The binder covered a patch of the target where tryptophan, proline, leucine, valine and isoleucine side chains lay among charged and polar groups, on a surface built from loops, parts of helices and a short piece of strand. The target was the Activator of Hsp90 ATPase homologue 1/2-like C-terminal domain-containing protein from Microbacterium, and the binder was a 77-residue minibinder that met it mainly through its strands.

Target sequence: MLELTEGALVAATADDVWADFTDAARLAEWFWPPRLESAVTIEPQELGAWRVRSDVAGIGVNATIVAIEPPRALRLGWRWDGEPGVTDVEITFEDAADASTRVIVRQSGFATAGERTSHVEGWVDCLQRLVDRYAA

Starting binder sequence: RRVYPFDKIVRHRGKEYPARAQLFVEDDIDDFLVVTFVYNDDDDGDGDNPENLRRMVVVYEVNKRGELNEIFRVLIR

The two are predicted to dock like this:
């Protein structure tokens, strides 16, 4: 089965990192590079929207929250705007040493290995920006 | 603020692809360039299987010397 697991250790509490994924203004700051001028809509409840759109790049993620357990777990039905495919994304937040948080992203349901590889690169990139938000 | 669409050829993994480009000309910051092309996700090696076609979007900053700095890319199904 084609799937990925990516992770990062973020120097912030689970509550802070949870807000980075579930507060629209925060997610807009880091998920994609700032030049994409992301517009984000989040309705942090089951069946709520989790949307990130860049009109300048002509791309968007239009996900549905299929499960939400603050501040521990977020599960998304992940779709790219204008595309029929849906993948399953699970993001978990575990407390770690020194008041930090281990973020784990699992995504499954890719149609091809190339699609999976591109998403690995995307998660590695955005998770590094998340880590950088709290770098001293 | 001003957008100039044009066509170009891009090279990806040793192959050339026709691409749609949009140059965004800015007033107070560097310009940026969005390039979109169809990428073959190469399961059969010759690039003509339509089930393997995906859209690649690449975004560059363009400095005042005209040099491109890639800041984002994604392969979309």
């Amino acid at each position: 089965m084609l799937e990925l697991t990516e992770g990062a250790l973020v120097a912030a509490t689970a509550d802070d990192v949870w807000a980075d994924f579930t507060d629209a203004a925060r997610l807009a700051e880091w998920f994609w590079p700032p030049r994409l001028e992301s517009a984000v809509t989040i309705e942090p409840q089951e069946l709520g929207a989790w949307r990130v759109r860049s009109d300048v790049a002509g791309i968007g993620v239009n996900a549905t929250i299929v499960a939400i357990e603050p501040p521990r777990a977020l599960r998304l039905g992940w779709r790219w705007d204008g595309e029929p495919g849906v993948t399953d994304v699970e993001i978990t937040f575990e407390d770690a040493a020194d008041a930090s948080t281990r973020v784990i992203v699992r995504q499954s349901g890719f149609a091809t290995a190339g699609e999976r590889t591109s998403h690995v690169e995307g998660w590695v990139d955005c998770l590094q920006r998340l880590v950088d938000r709290y770098a001293a | 603020r001003r957008v100039y669409p044009f066509d170009k050829i891009v090279r990806h993994r040793g192959k050339e692809y026709p691409a749609r480009a949009q140059l965004f000309v800015e007033d107070d910051i560097d310009d940026f360039l969005v390039v979109t092309f169809v990428y073959n996700d190469d399961d059969d090696g010759d690039g003509d299987n339509p089930e393997n076609l995906r859209r690649m979007v690449v975004v560059y900053e363009v400095n005042k010397r005209g040099e491109l700095n890639e800041i984002f890319r994604v392969l979309i199904r």

All structures and binding effects described here were predicted by a model, and none was measured in an experiment. Each round made one or two substitutions in the parent, the best design up to that point, and the variant was compared with that parent.

## Round 1: F72V

The predicted change in binding for F72V was a large decrease. On the binder's fifth strand, F72 had rested against target W32, P33, L36 and I59. With valine there, the binder could not be placed reliably on the target. A short, branched side chain probably could not span the hydrophobic patch that the ring had covered.

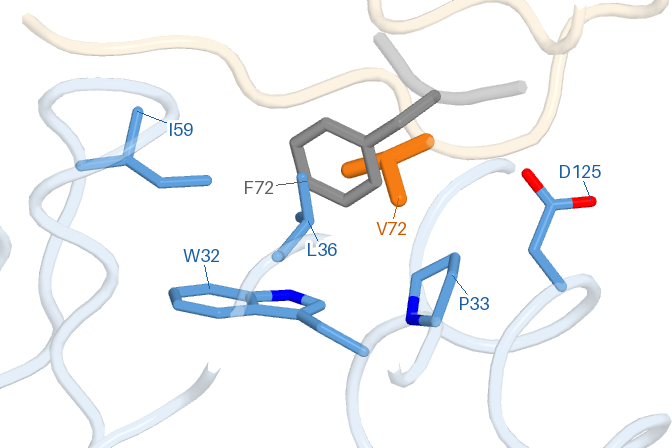
F72V is shown with the old side chain in gray, the new one in orange, and target W32, P33, L36 and I59 in blue. Dashes in these pictures mark polar contacts in a single prediction; the text follows the consensus of the predictions, so the two can differ.

## Round 2: V74D

With V74D made, recognition of the target was predicted to deteriorate. Binder V74, on the same face of the fifth strand as F72, had touched target I59 and W80. The variant had no dependable bound arrangement, plausibly because aspartate would have to shed water beside nonpolar groups that could not offset its charge.

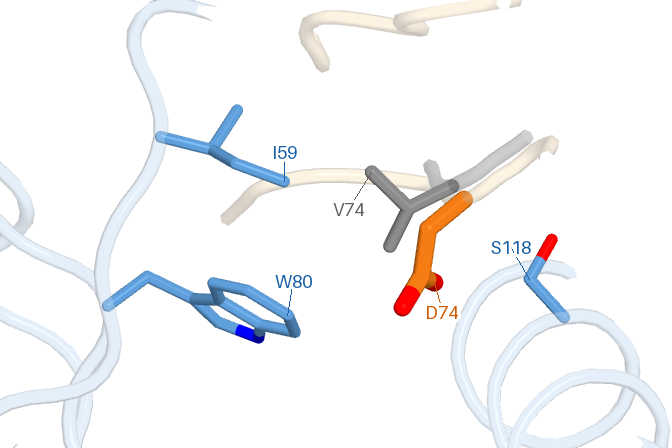
V74D is shown beside target I59, W80 and S118.

## Round 3: R55A

The R55A variant was assessed next, and its computed binding was far weaker than the parent's. From the binder's fourth strand, R55 had formed a salt bridge with target E83. Alanine had neither the reach nor the charge for that pairing, which may explain why no convincing complex emerged. The starting design remained the parent.

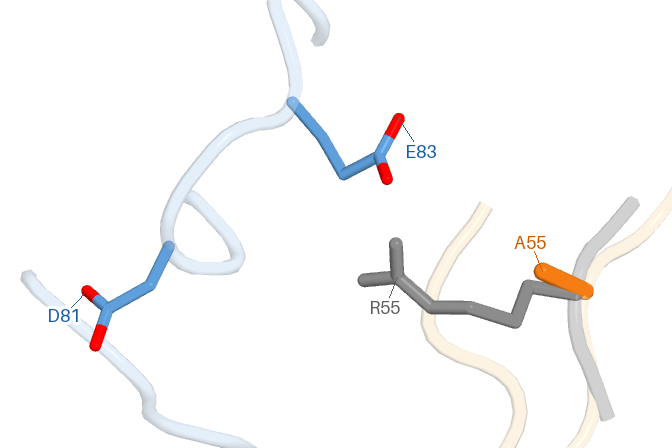
The R55A variant is laid onto the parent's pose near target D81 and E83.

## Round 4: F32L

The main point about F32L was that it greatly strengthened the predicted interaction. On the binder's third strand, both the old phenylalanine and the new leucine lay against target R35, while nearby binder V34 gained a contact with target V56. The smaller leucine may have suited the arginine's hydrocarbon stem while letting the strand settle closer. F32L was carried forward.

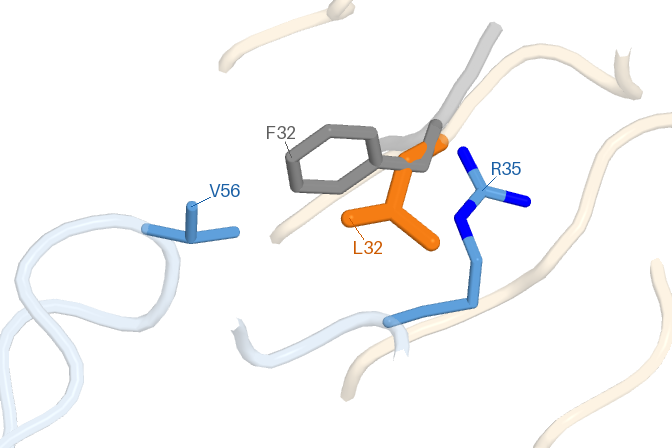
F32L is shown with target R35 and V56.

## Round 5: D31G and R54M

Once the binder acquired D31G and R54M, the complex was expected to be more stable. Position 31, on the third strand, only grazed target R35 as either aspartate or glycine. On the fourth strand, R54 had scarcely reached target A111 and T112, whereas methionine settled against T112. Binder I29 lost its packing against target R35.

Methionine may have offered a better partner for the threonine's methyl group, but neither substitution was tested alone, so neither could take the credit. Both joined the parent.

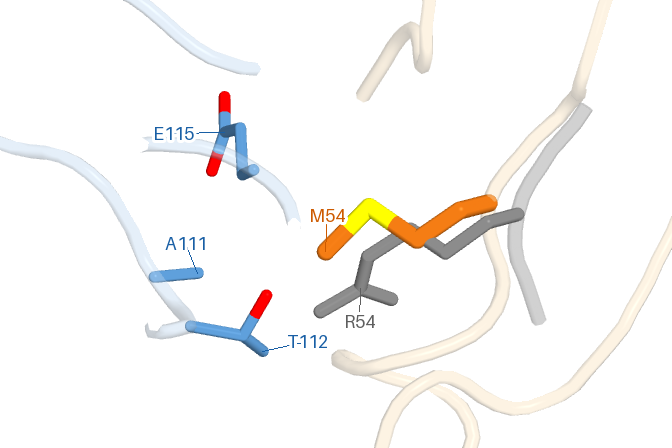
R54M is shown near target A111, T112 and E115.

## Round 6: I71W

Swapping in I71W left a much weaker predicted binder. I71, on the binder's fifth strand, had leaned on target R35, and the tryptophan variant found no well-defined position on the target. Binder L32 and E61 also met that arginine, so there was probably too little room for an indole ring.

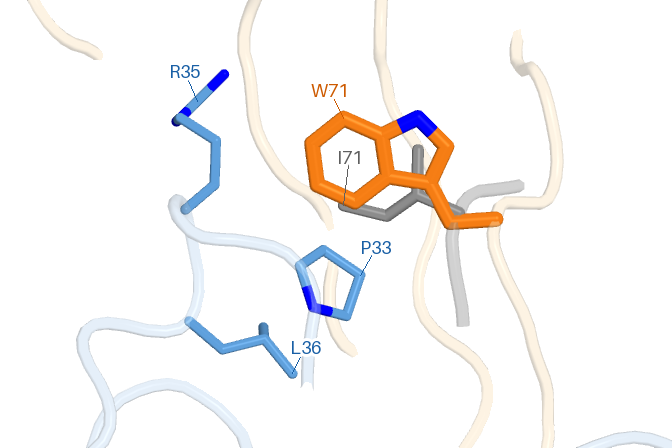
I71W is shown beside target P33, R35 and L36.

## Round 7: F24G and R77W

For F24G with R77W, the computed change in binding was a steep drop. Glycine removed the contact between F24, on the binder's second strand, and target V56. At the binder's C terminus, R77 had packed against target A111 and E115, formed a salt bridge with E115 and hydrogen-bonded to the backbone of target G109. Tryptophan lay against target T112, G114 and E115 without either polar interaction.

Binder L75 also shifted its packing from target G114 to S118, and binder M54 left target T112. Either the missing ring or the missing charge could have been responsible for the drop.

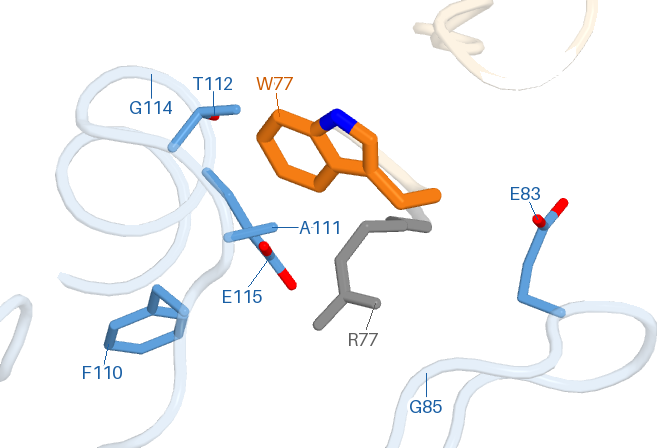
R77W is shown among target residues including A111, T112, G114 and E115.

## Round 8: L32W and E61Y

When L32W and E61Y were made together, modelled recognition of the target deteriorated sharply. Both positions had engaged target R35, L32 through packing and E61, on the fourth strand, through a salt bridge. The variant gave no trustworthy bound structure. Crowding by two large rings and loss of the charge pair were both plausible causes, and this round could not separate them.

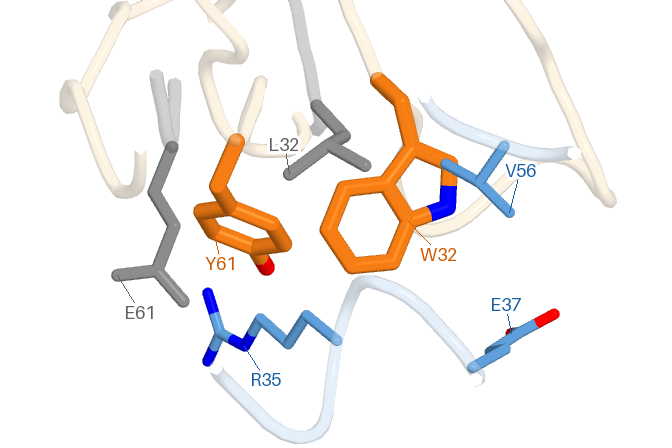
L32W and E61Y are shown with target R35, E37 and V56.

## Round 9: F24Y and F72Q

The variant carrying F24Y and F72Q was predicted to bind more weakly than the parent. Tyrosine kept the contact with target V56 and added a hydrogen bond to its backbone. Glutamine still touched target W32, P33 and L36, but no longer I59. Elsewhere, binder I71 and V74 picked up target P33 and I59 respectively, binder M54 moved from target T112 to E115, and binder L75 lost target G114.

A polar amide on the hydrophobic patch was the likelier liability, in keeping with F72V, although the tyrosine's own effect remained unknown.

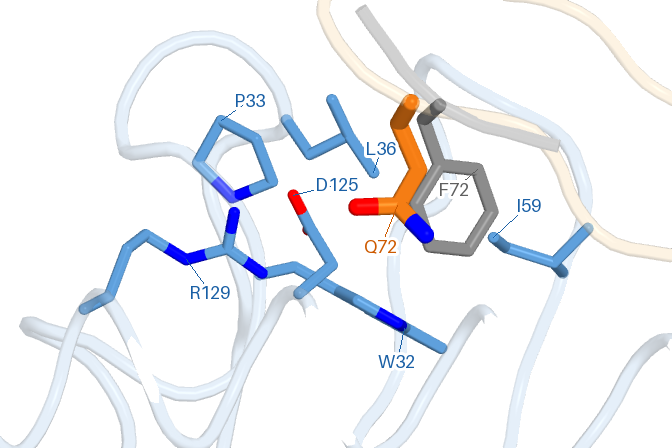
F72Q is shown with target residues including W32, P33, L36 and I59.

## Round 10: F72V

What mattered about F72V, now tried in a parent carrying D31G, F32L and R54M, was that it again greatly weakened the predicted interaction. The ring had still covered target W32, P33, L36 and I59, and without it the binder's placement became uncertain. Gains elsewhere had apparently not made this phenylalanine dispensable.

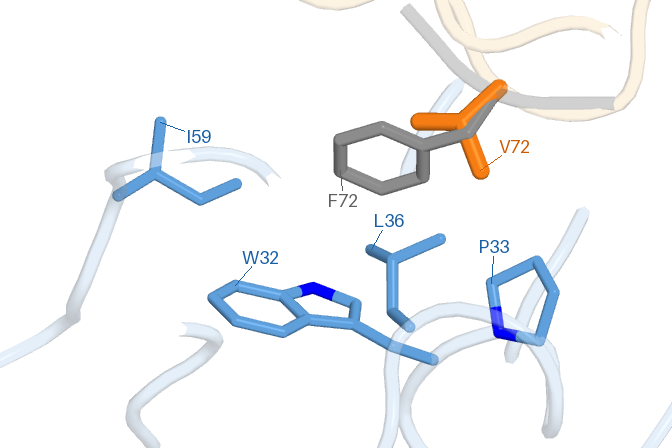
The F72V variant is overlaid on the parent's pose beside target W32, P33, L36 and I59.

## Round 11: G31P

With G31P in the binder, the modelled complex was about as stable as before. Proline, like glycine, only brushed target R35, although binder I29 regained its packing on that residue. Since residues of such different flexibility fared alike, position 31 seemed tolerant. The parent kept glycine.

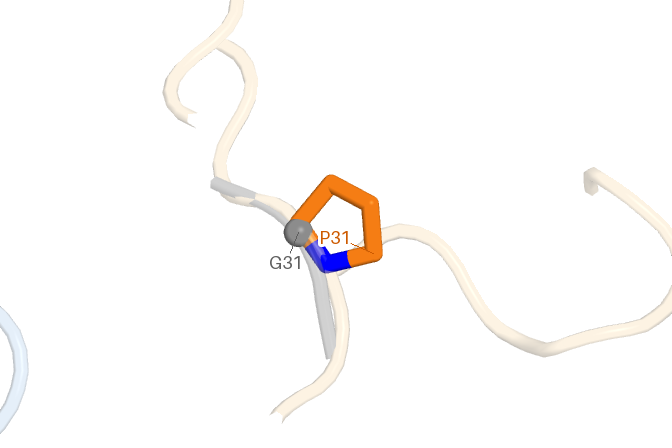
G31P is shown with no target residue near enough to be drawn.

## Round 12: L32F and R55L

Introducing L32F and R55L gave a far weaker binder in the prediction. Binder L32 had lain against target R35, while binder R55 had paired with target E83 and hydrogen-bonded to the backbone of target G58. No reliable complex was obtained for the variant. Both substitutions probably contributed, since phenylalanine at position 32 and removal of R55 had each been unfavorable before.

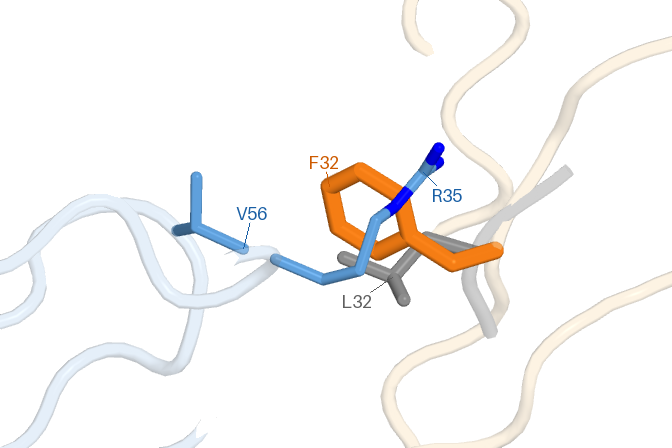
L32F is shown next to target R35 and V56.

## Round 13: R1M

The predicted effect of R1M on binding was a decrease. At the binder's N terminus, R1 had formed a salt bridge with target E37, whereas methionine made no lasting contact. Methionine kept much of arginine's length, so the charged tip was probably what the position needed.

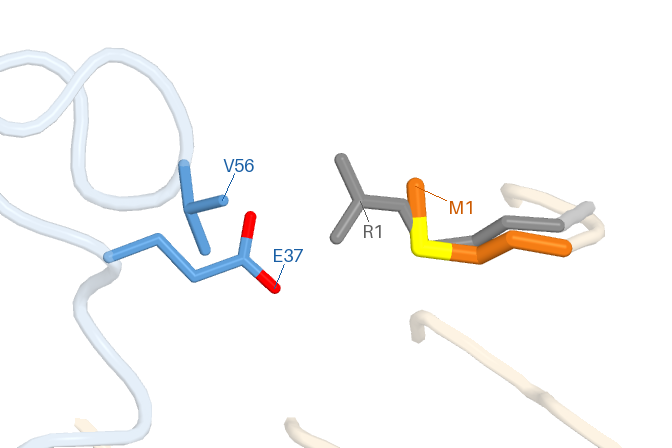
R1M is shown near target E37 and V56.

## Round 14: L75A

After L75A, recognition of the target was computed to improve. On the binder's fifth strand, L75 had touched target G114 and made a backbone hydrogen bond to target S118. Alanine kept only the hydrogen bond. Binder V74 gained packing on target I59, and target T112 exchanged binder M54 for R77 as its partner. Trimming the side chain may have let the end of the strand seat better. L75A was carried forward.

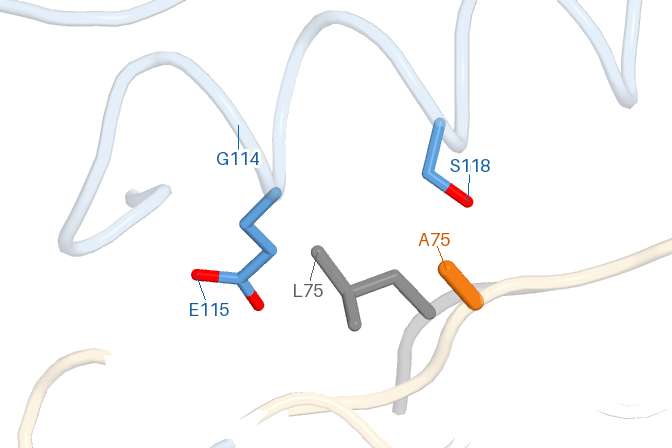
L75A is shown beside target G114, E115 and S118.

## Round 15: I29E

The I29E variant had predicted binding about on par with the parent's. In a binder loop, I29 had made only glancing contact with target R35, while glutamate packed against it and formed a salt bridge. However, binder E26 now lay close to the like-charged target E37. That repulsion, or the cost of desolvating the new pair, may have cancelled the gain. The substitution was not kept.

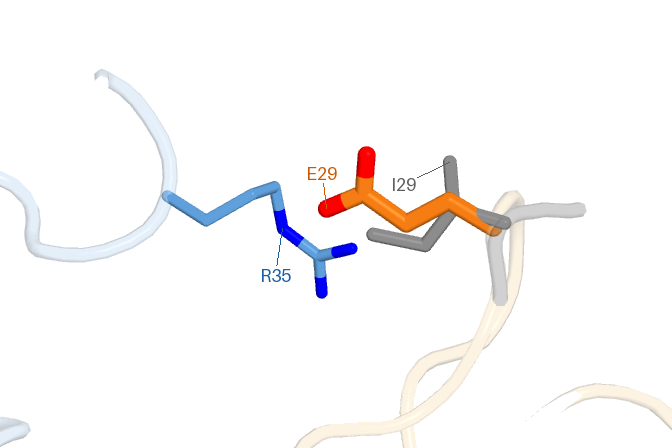
I29E is shown with target R35.

## Round 16: R77E

The point to note about R77E was that it weakened the modelled interaction. In this parent, R77 had rested against target A111, T112 and E115. Glutamate touched and hydrogen-bonded to T112 but brought a negative charge close to E115, which binder M54 now also contacted. Repulsion between the carboxylates probably outweighed the new hydrogen bond.

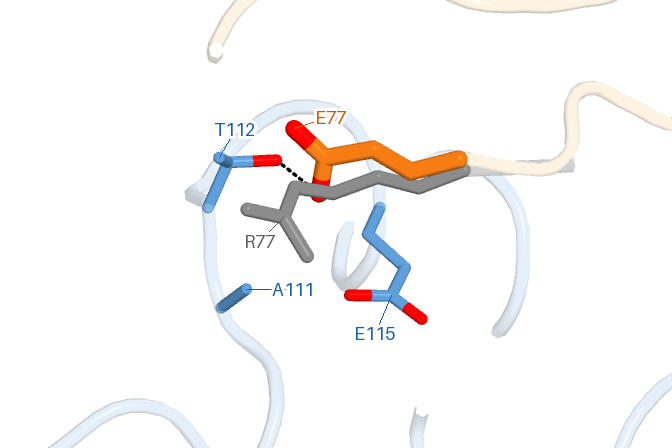
R77E is shown alongside target A111, T112 and E115.

## Round 17: E26D

When the binder took on E26D, the expected stability of the complex stayed about the same. E26, in a binder loop, had held no persistent contact with the target, and aspartate only skimmed target R35. Keeping the same charge at the margin of the interface presumably changed little. The parent was retained.

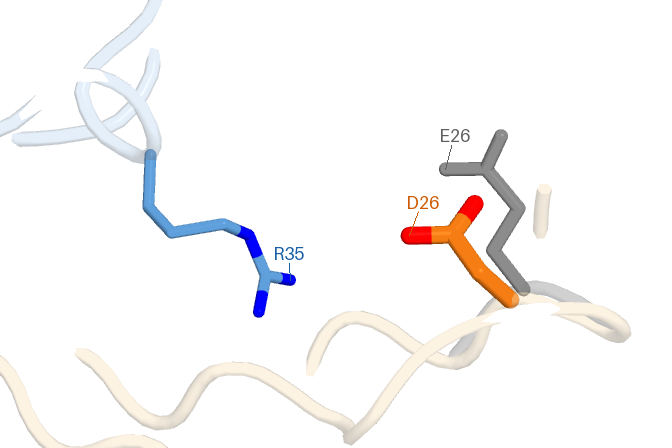
E26D is shown near target R35.

## Round 18: R1Y

Swapping in R1Y produced a weaker predicted binder. Tyrosine packed against target E37 and hydrogen-bonded to it, replacing the arginine's salt bridge, and binder D30 lost its backbone hydrogen bond to target R35. Together with R1M, this suggested that a neutral side chain served less well than a positive one, even when it reached the glutamate.

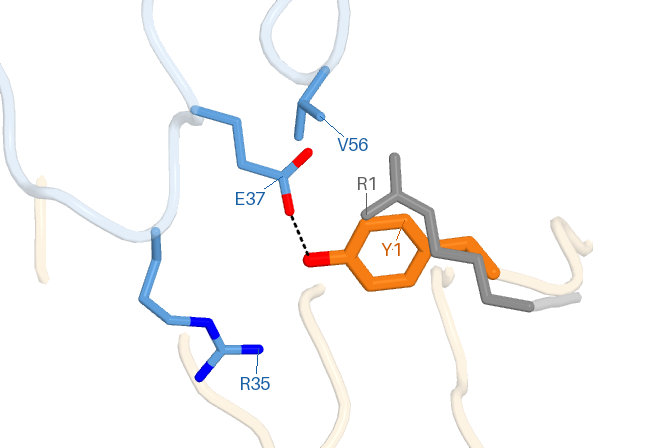
R1Y is shown with target R35, E37 and V56.

## The final design and the target's preferences

The best design overall came from round 14. It carried D31G, F32L, R54M and L75A, and was predicted to bind far better than the start, with a confidently modelled interface.

Final binder sequence: RRVYPFDKIVRHRGKEYPARAQLFVEDDIDGLLVVTFVYNDDDDGDGDNPENLMRMVVVYEVNKRGELNEIFRVAIR

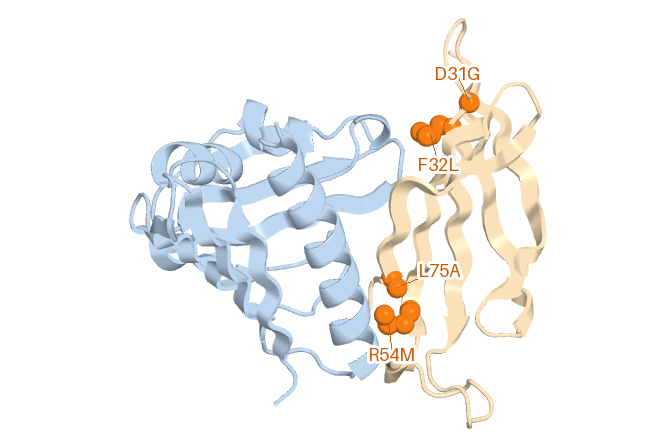
The whole final complex is shown with the target in pale blue, the binder in pale orange, and the side chains that differ from the start as orange spheres.

The predictions favored a hydrophobic strand face, with binder F72 spanning target W32, P33, L36 and I59, and binder V74 and I76 covering target I59 and W80. Valine at position 72 and aspartate at 74 were disfavored. Binder F24, V34, V57 and V59 extended this face, though none was varied alone.

Around target R35, the favored binder offered medium-sized aliphatic side chains at 32 and 71, a glutamate at 61 and a backbone hydrogen bond from D30. Variants with aromatic rings at 32, 61 or 71 fared much worse. Alanine was preferred to leucine at binder position 75, where the backbone supplied the bond to target S118.

Finally, the predictions favored arginines at binder positions 1, 55 and 77, facing target E37, E83 and E115 respectively. Every variant that removed or reversed one of those charges had weaker computed binding, whereas the single substitutions at peripheral binder positions 26, 29 and 31 made little difference.